Mutations in a nanobody against a Streptomyces family I36 peptidase inhibitor

The surface covered by the nanobody combined exposed hydrophobic side chains with a polar, partly acidic edge, and was built from loops, strands and a short stretch of helix. It belonged to a peptidase inhibitor family I36 protein from Streptomyces, of which the sequence shown may be one domain. All structures and binding outcomes described here were computed, and none was measured.

Target: MRVQLATLGSAAALVLALGTASAQPASAAPAAGWDRCPNGYFCIFDGVDGNGTIAWFRSGSPDLRGQSMDNRTSSYWNRNGDQWALYDGYNYGSGCFTVHSGARANLPSRFPSLDNVFSSLQKGGCG

Starting nanobody: QVQLQESGGGLVQAGGSLRLTCALSERVSDSYILGWFRQPPGKEREFVASLRLSKGKTHYTDSVKGRFTISRDNAENTLYLQMNSLKTEDTAVYYCAAQKFSFDFSPEYVDYWGQGTQVTVSS

Predicted structure:
């Protein structure tokens, strides 16, 4: 029998733990960091190094206020197979920044002027 | 073609204030970032402050936070930098910049530069 337990923080993840007959299973889920980003998703975080509040997407969001992440992105990881567009306006408006598949960065150190500016995002590149 | 013209620079004692003005020759769309860079003597041009037109969000380099304020008058097509509590390390040529947002706000991606205005802060 495999059991997944919820993690701490703003996002919950189920982790299946393999149990034995004599051991109390301890489920381990990442409490923080990059590994909270599920495979196949585009992830944003309000802290650096994948820390803080997380949101993840398979297709996008026209308004990051719906995920409590508007103007709050400080790191990202694209674990999705497509490139993604991040916009500094709502409804895929205004300026656009492309994140290629597999890309991961801390905005304050890598792209300081992009820190805490995104308001919408979607699968597919800027264009 | 957008032209930018700075004014308001000069000589000021440490602890003093200056207001820089940047006149834009025409209105730009809200996909632009307007901002200021500076070039201290013998150093590379460095970021100071930016204003994103889409939502009015501002960003400042750490050394000027709490002392400098970027703003604009959309009706007059003018960008401002209010510089308070000036320090000798603020001495530089200040450049107004406009960039259509498609990457980080940095000198290599700026679309339009002003000519620069000298700010000198004496001790």
């Amino acid at each position: 029998m495999r059991v997944q337990l919820a993690t701490l923080g703003s996002a919950a993840a189920l982790v299946l733990a393999l149990g034995t007959a004599s051991a109390q299973p301890a489920s381990a889920a990442p409490a923080a960091g990059w590994d909270r980003c599920p495979n196949g998703y585009f992830c944003i975080f309000d802290g650096v190094d994948g820390n803080g509040t997380i949101a993840w997407f398979r297709s996008g969001s026209p308004d990051l206020r719906g995920q409590s992440m508007d103007n709050r992105t400080s790191s990202y990881w694209n674990r999705n197979g497509d490139q993604w567009a991040l916009y500094d306006g709502y409804n895929y408006g205004s300026g656009c920044f492309t994140v290629h598949s597999g890309a991961r960065a801390n905005l304050p150190s890598r792209f300081p002027s992009l820190d805490n500016v995104f308001s919408s995002l979607q699968k597919g590149g800027c264009g | 073609q957008v032209q930018l013209q700075e004014s308001g620079g000069g000589l000021v004692q440490a602890g003093g204030s200056l207001r820089l003005t940047c006149a834009l020759s025409e209105r730009v769309s809200d996909s632009y970032i307007l901002g200021w860079f500076r070039q201290p003597p013998g150093k590379e041009r460095e970021f100071v402050a930016s204003l994103r037109l889409s939502k009015g969000k501002t960003h400042y380099t750490d050394s000027v936070k709490g002392r400098f304020t970027i703003s604009r008058d959309n009706a007059e097509n003018t960008l401002y930098l209010q510089m308070n509590s000036l320090k000798t390390e603020d001495t530089a040529v200040y450049y107004c910049a406009a960039q259509k947002f498609s990457f980080d706000f940095s000198p290599e991606y700026v679309d339009y530069w002003g000519q620069g205005t000298q700010v000198t802060v004496s001790s």

Residues were numbered sequentially along each chain, without an antibody numbering scheme. In the starting model, the binder's CDR3 lay over target C96, F97 and the segment from F111 to F118. CDR2 faced a polar patch that included target D70, N71, D88 and S119, and CDR1 touched target S94. Each mutant was made from the running best and compared with it.

(1) The mutation I33F replaced a CDR1 isoleucine that had no consistent contact with the target. Predicted binding was stronger, and the mutant became the running best. The new ring rested on target S113, probably bridging a gap that isoleucine could not span. Elsewhere, target V117 exchanged its contact with binder R52 for one with binder F101, and R52 lost a hydrogen bond to the S113 backbone.

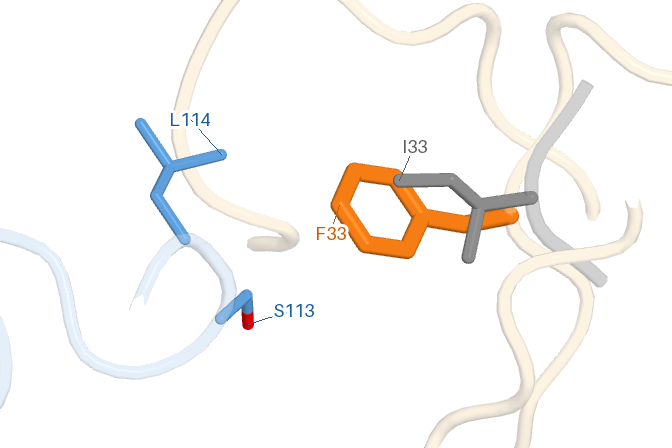
I33F beside target S113 and L114, with the old side chain in gray, the new one in orange and target residues in blue. Only one of the repeated predictions is pictured each time, with dashes for its possible hydrogen bonds; the description keeps to bonds found in a majority of the models.

(2) Binder F101 in CDR3, which sat in a largely hydrophobic pocket formed by target D88, G95, C96, L114, V117 and F118, was changed by F101T. Computed binding went down sharply, and the mutation was dropped. The nanobody could no longer be placed reliably on the target. Threonine, being short and partly polar, would presumably have left much of the pocket empty.

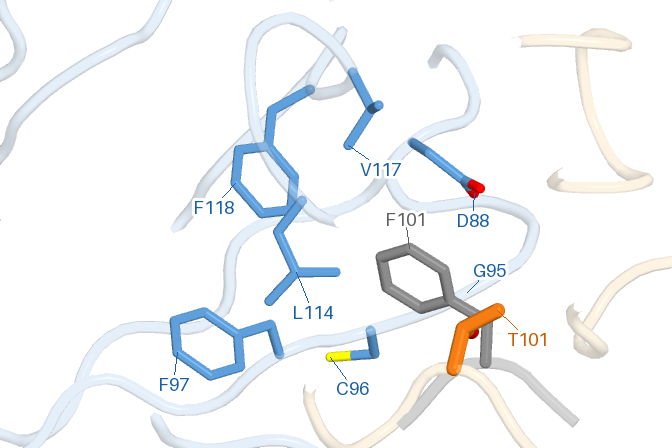
F101T with target D88, G95, C96, F97, L114, V117 and F118.

(3) F101L put leucine in place of the same ring, between target C96, L114 and F118. It was predicted to be highly damaging and was not kept. Again, no dependable binding arrangement emerged. Since leucine is hydrophobic, the result suggested that the pocket also required a suitable reach or shape.

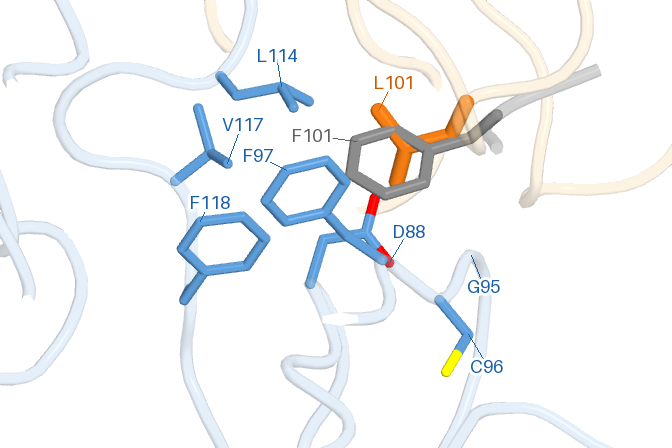
F101L amid target G95, C96, L114, V117 and F118.

(4) In F101I, isoleucine replaced the phenylalanine that filled this target pocket. Predicted binding was much weaker, so F101 stayed. The position of the nanobody was once more uncertain. Like threonine, isoleucine branches next to the backbone, and it may have placed bulk at the entrance without reaching far inside.

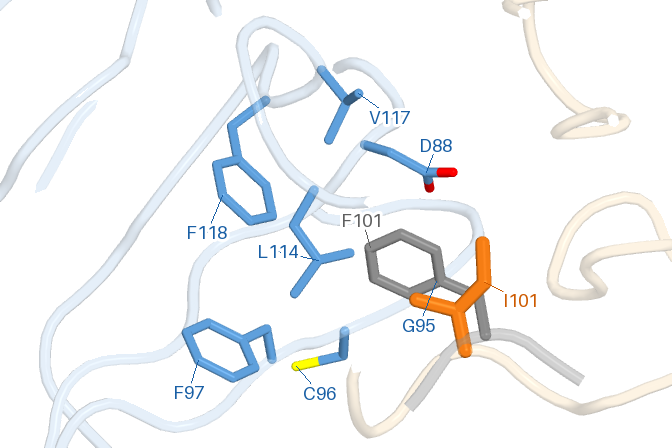
F101I and the surrounding target residues, including C96, L114 and F118.

(5) K55S shortened a CDR2 lysine that formed a salt bridge with target D70, touched Y90, and hydrogen-bonded to N71, S119 and the backbone of D88 and V117. The mutation was predicted to be very harmful and was discarded. No trustworthy model of the complex was obtained. Serine probably lacked both the length and the charged, multiple-donor tip needed to engage this cluster of oxygen atoms.

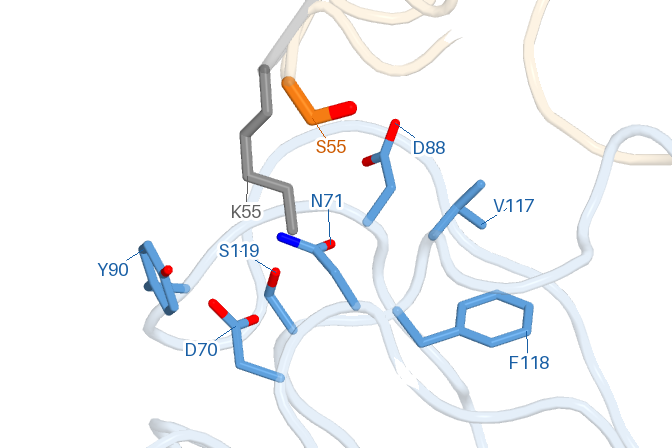
K55S with target D70, N71, D88, Y90, V117 and S119.

(6) The CDR3 residue D104 lay against target F111, P112 and S113, and hydrogen-bonded to both the side chain and the backbone of S113. With D104W, computed binding fell steeply, and the running best was unchanged. The mutant did not settle convincingly on the target. Tryptophan could not have accepted hydrogen bonds as the carboxylate did, and may also have been too large.

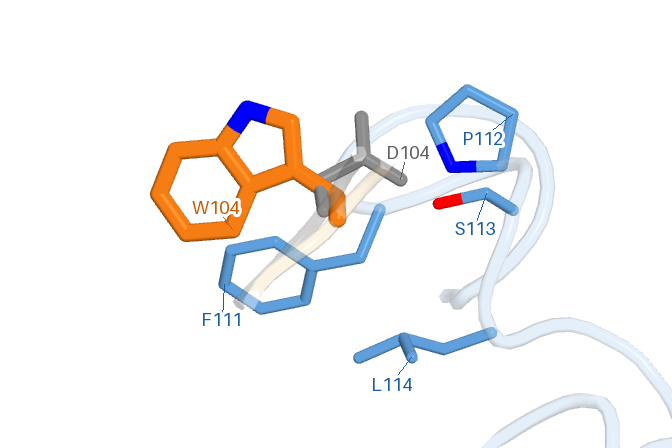
D104W next to target F111, P112, S113 and L114.

(7) D104Q exchanged the same aspartate, the partner of target S113, for a longer, neutral amide. Predicted binding was weaker, and aspartate was retained. Q104 preserved the packing and the hydrogen bonds to S113, while binder F33 gained a contact with target L114 and binder K55 lost its bond to the V117 backbone. The contacts did not clearly explain the decline, although a charged acceptor may have held S113 more firmly.

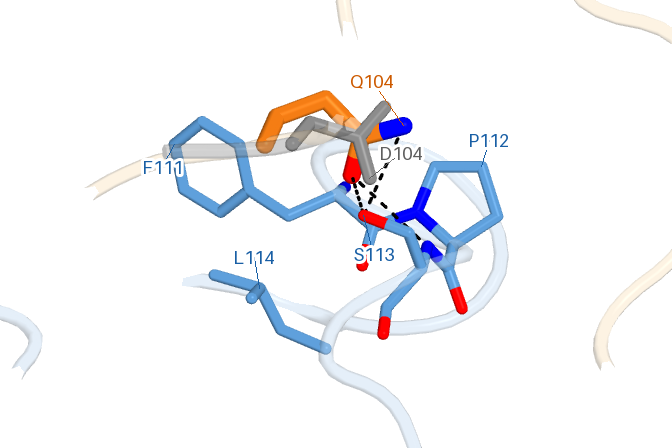
D104Q alongside target F111, P112, S113 and L114.

(8) D104S placed a small hydroxyl side chain where the carboxylate had met target F111, P112 and S113. This was predicted to be severely damaging and was set aside. The resulting complex was too uncertain to interpret. Serine was probably too short to reproduce the hydrogen bonds that both aspartate and glutamine made.

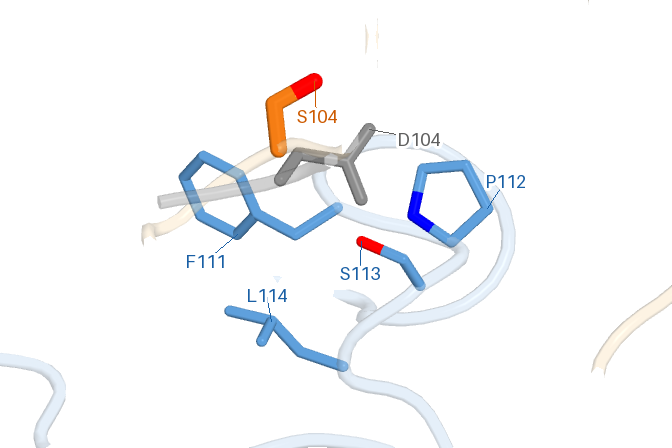
D104S with the target segment from F111 to L114.

(9) F103W enlarged a CDR3 ring that, in the running best, leaned on target F111. Computed binding dropped markedly, and F103 was kept. No reliable placement was found, so the cause remained unclear. The larger indole may not have fitted the space beside target F111 and F97.

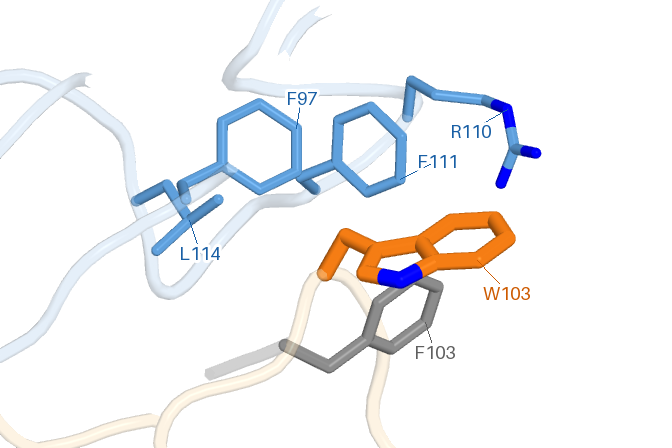
F103W near target F97, R110, F111 and L114.

(10) F101M introduced methionine in place of the ring that contacted target D88, G95, C96, L114, V117 and F118. The mutation was predicted to be advantageous and joined I33F in the running best. M101 kept all those contacts except V117 and added a backbone-to-backbone hydrogen bond with target C96, while binder F33 reached target L114. Long, unbranched and flexible, methionine probably filled the pocket as threonine, leucine and isoleucine could not, while letting the main chain approach the target strand.

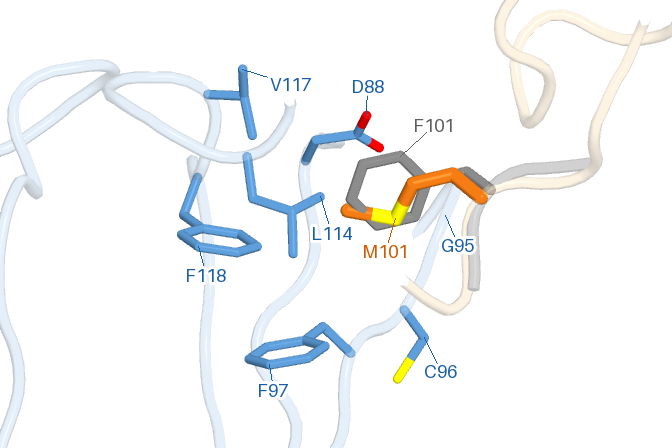
F101M among target D88, G95, C96, L114, V117 and F118.

(11) Binder R52 in CDR2 formed a salt bridge with target D88, packed against it and hydrogen-bonded to target S94. R52L replaced it with an uncharged side chain. Predicted binding was much stronger, and the mutation was carried forward. L52 nestled against target D88 and V117, and binder F103 regained a contact with target F97 seen in the starting model. Several polar links disappeared, namely those from binder K55 to target D70, from binder K57 to the N116 backbone, and from the binder D30 backbone to S94. A compact hydrophobic group beside V117 was apparently worth more than these, perhaps because arginine was costly to shield from water.

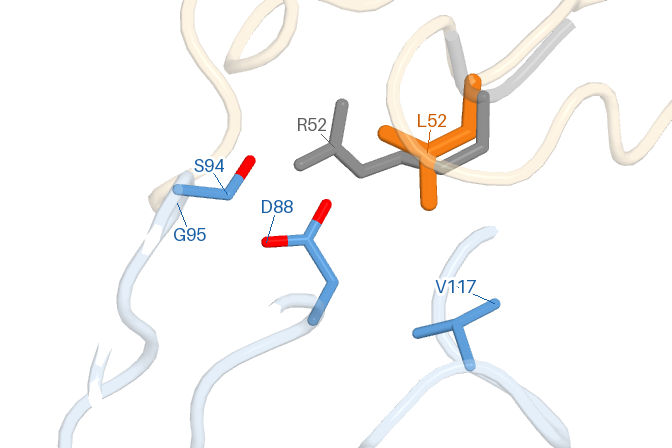
R52L with target D88, S94, G95 and V117.

(12) S31L enlarged a CDR1 serine that rested against target S94. Computed binding went down substantially, and the serine was kept. L31 made no lasting target contact. Binder Y32 instead engaged target D88 and G95, both of which binder M101 ceased to touch, and binder K55 lost its packing against target N71. Leucine seemed to have rearranged the interface at the expense of existing contacts.

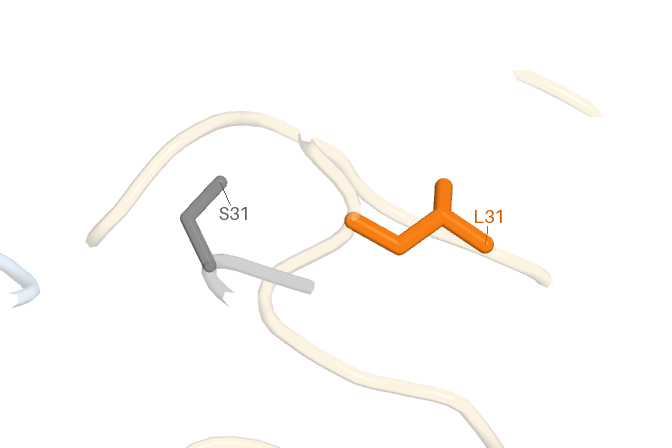
S31L, with the old binder laid onto the new pose and no target residue near enough to be drawn.

(13) M101W replaced the methionine that occupied the target pocket and hydrogen-bonded through its backbone to C96. It was predicted to be strongly harmful, so methionine remained. W101 still touched target G95, C96, L114 and F118 and also reached F97, but the D88 contact and the backbone bond were lost. Phenylalanine had also lacked that bond, so the size of the indole was probably part of the problem.

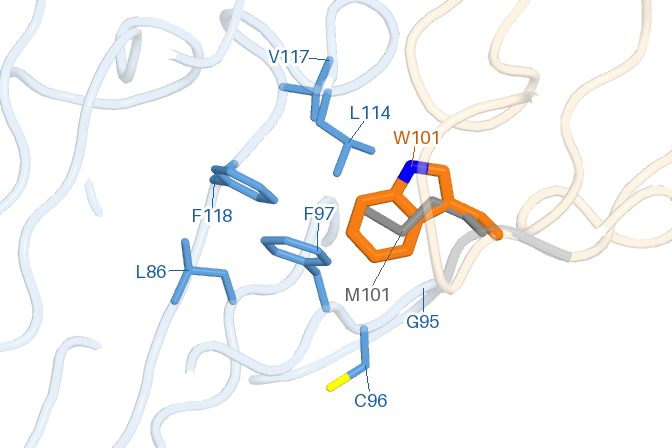
M101W with target L86, G95, C96, F97, L114, V117 and F118.

(14) The CDR2 residue S54, which hydrogen-bonded to target D88, was changed by S54D. Predicted binding became far weaker, and the mutant was rejected. D54 lay against D88 without the hydrogen bond, bringing two negative charges together. Repulsion was the likely cause.

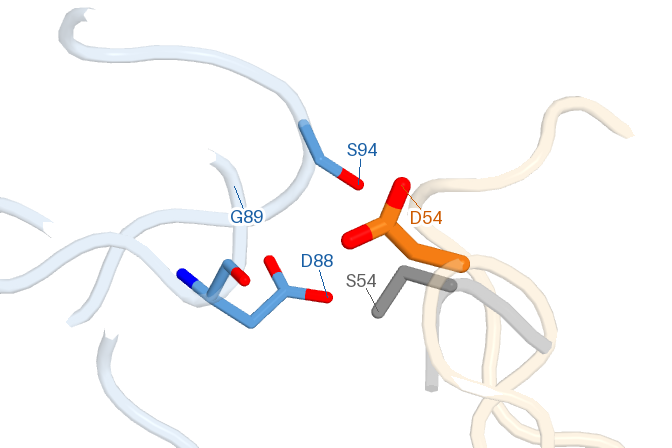
S54D beside target D88, G89 and S94.

(15) D104L substituted a nonpolar side chain of similar size for the aspartate that touched target F111 and P112 and hydrogen-bonded to S113. Computed binding fell by a wide margin, and D104 stayed. L104 kept the packing but not the hydrogen bonds, and binder F103 lost contact with target F97 and F111. New bonds from binder S50 to target S113 and from binder K57 to the target D115 backbone apparently did not compensate. As with the other substitutions here, the result suggested a need for a well-placed acceptor.

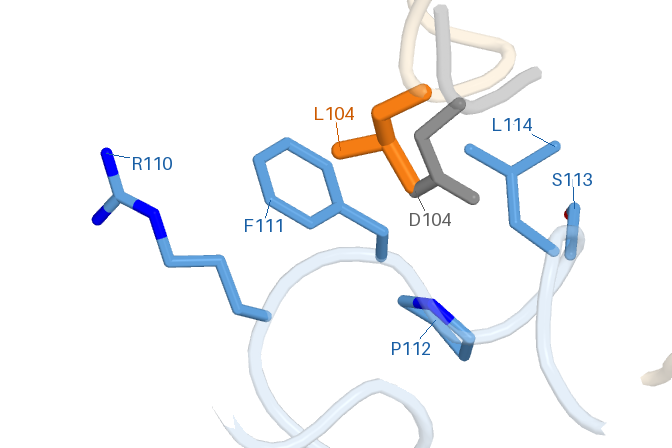
D104L with target R110, F111, P112, S113 and L114.

(16) D30L removed a negative charge from a CDR1 position that only grazed target S94. It was predicted to be harmless, with binding essentially unchanged, and was not adopted. L30 likewise just brushed S94, so the position was probably too peripheral for its side chain to matter much.

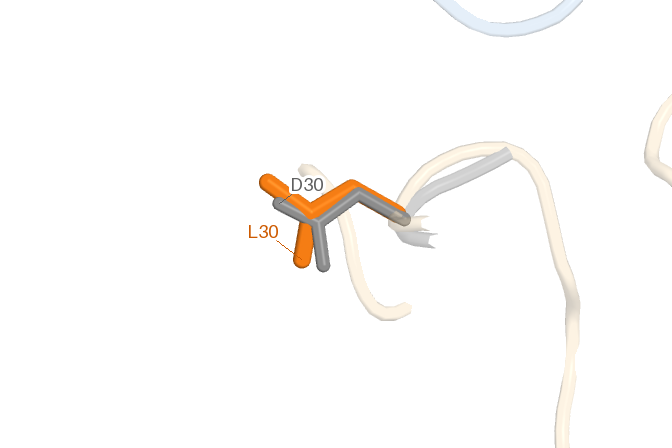
D30L, with no target residue close enough to be shown.

The best design overall carried I33F, R52L and F101M. Its predicted binding was much stronger than that of the starting nanobody, and its interface was modelled with confidence.

Final nanobody: QVQLQESGGGLVQAGGSLRLTCALSERVSDSYFLGWFRQPPGKEREFVASLLLSKGKTHYTDSVKGRFTISRDNAENTLYLQMNSLKTEDTAVYYCAAQKMSFDFSPEYVDYWGQGTQVTVSS

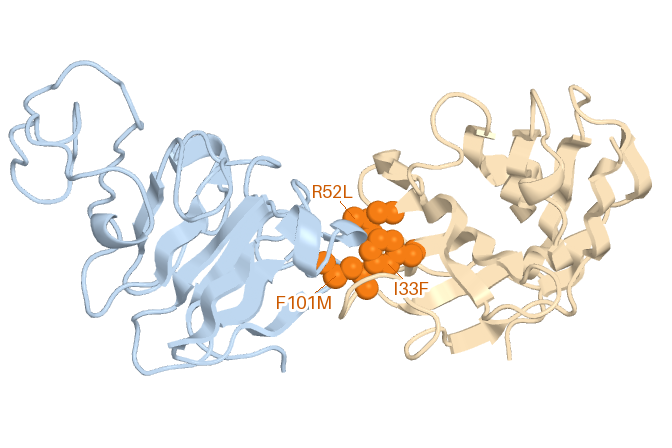
The final complex, with the target in pale blue, the binder in pale orange and the side chains that differ from the start as orange spheres.

The predictions favored a closely fitted hydrophobic core. At binder position 101, the pocket around target C96, L114 and F118 preferred methionine and accepted phenylalanine. Phenylalanine was favored at binder position 103 against target F97 and F111, and at 33 against S113 and L114. Leucine at binder position 52, beside target V117, outperformed an arginine despite the latter's salt bridge.

Around this core, the predictions favored specific polar partners: binder K55 reaching target N71, S119 and the D88 backbone, binder S54 bonding to target D88, and binder D104 bonding to target S113. A small serine suited binder position 31, whereas 30 accepted either aspartate or leucine. The models argued against short or branched aliphatic side chains at 101, tryptophan at 101 or 103, shortening K55, replacing D104, added bulk at 31, and a negative charge facing target D88.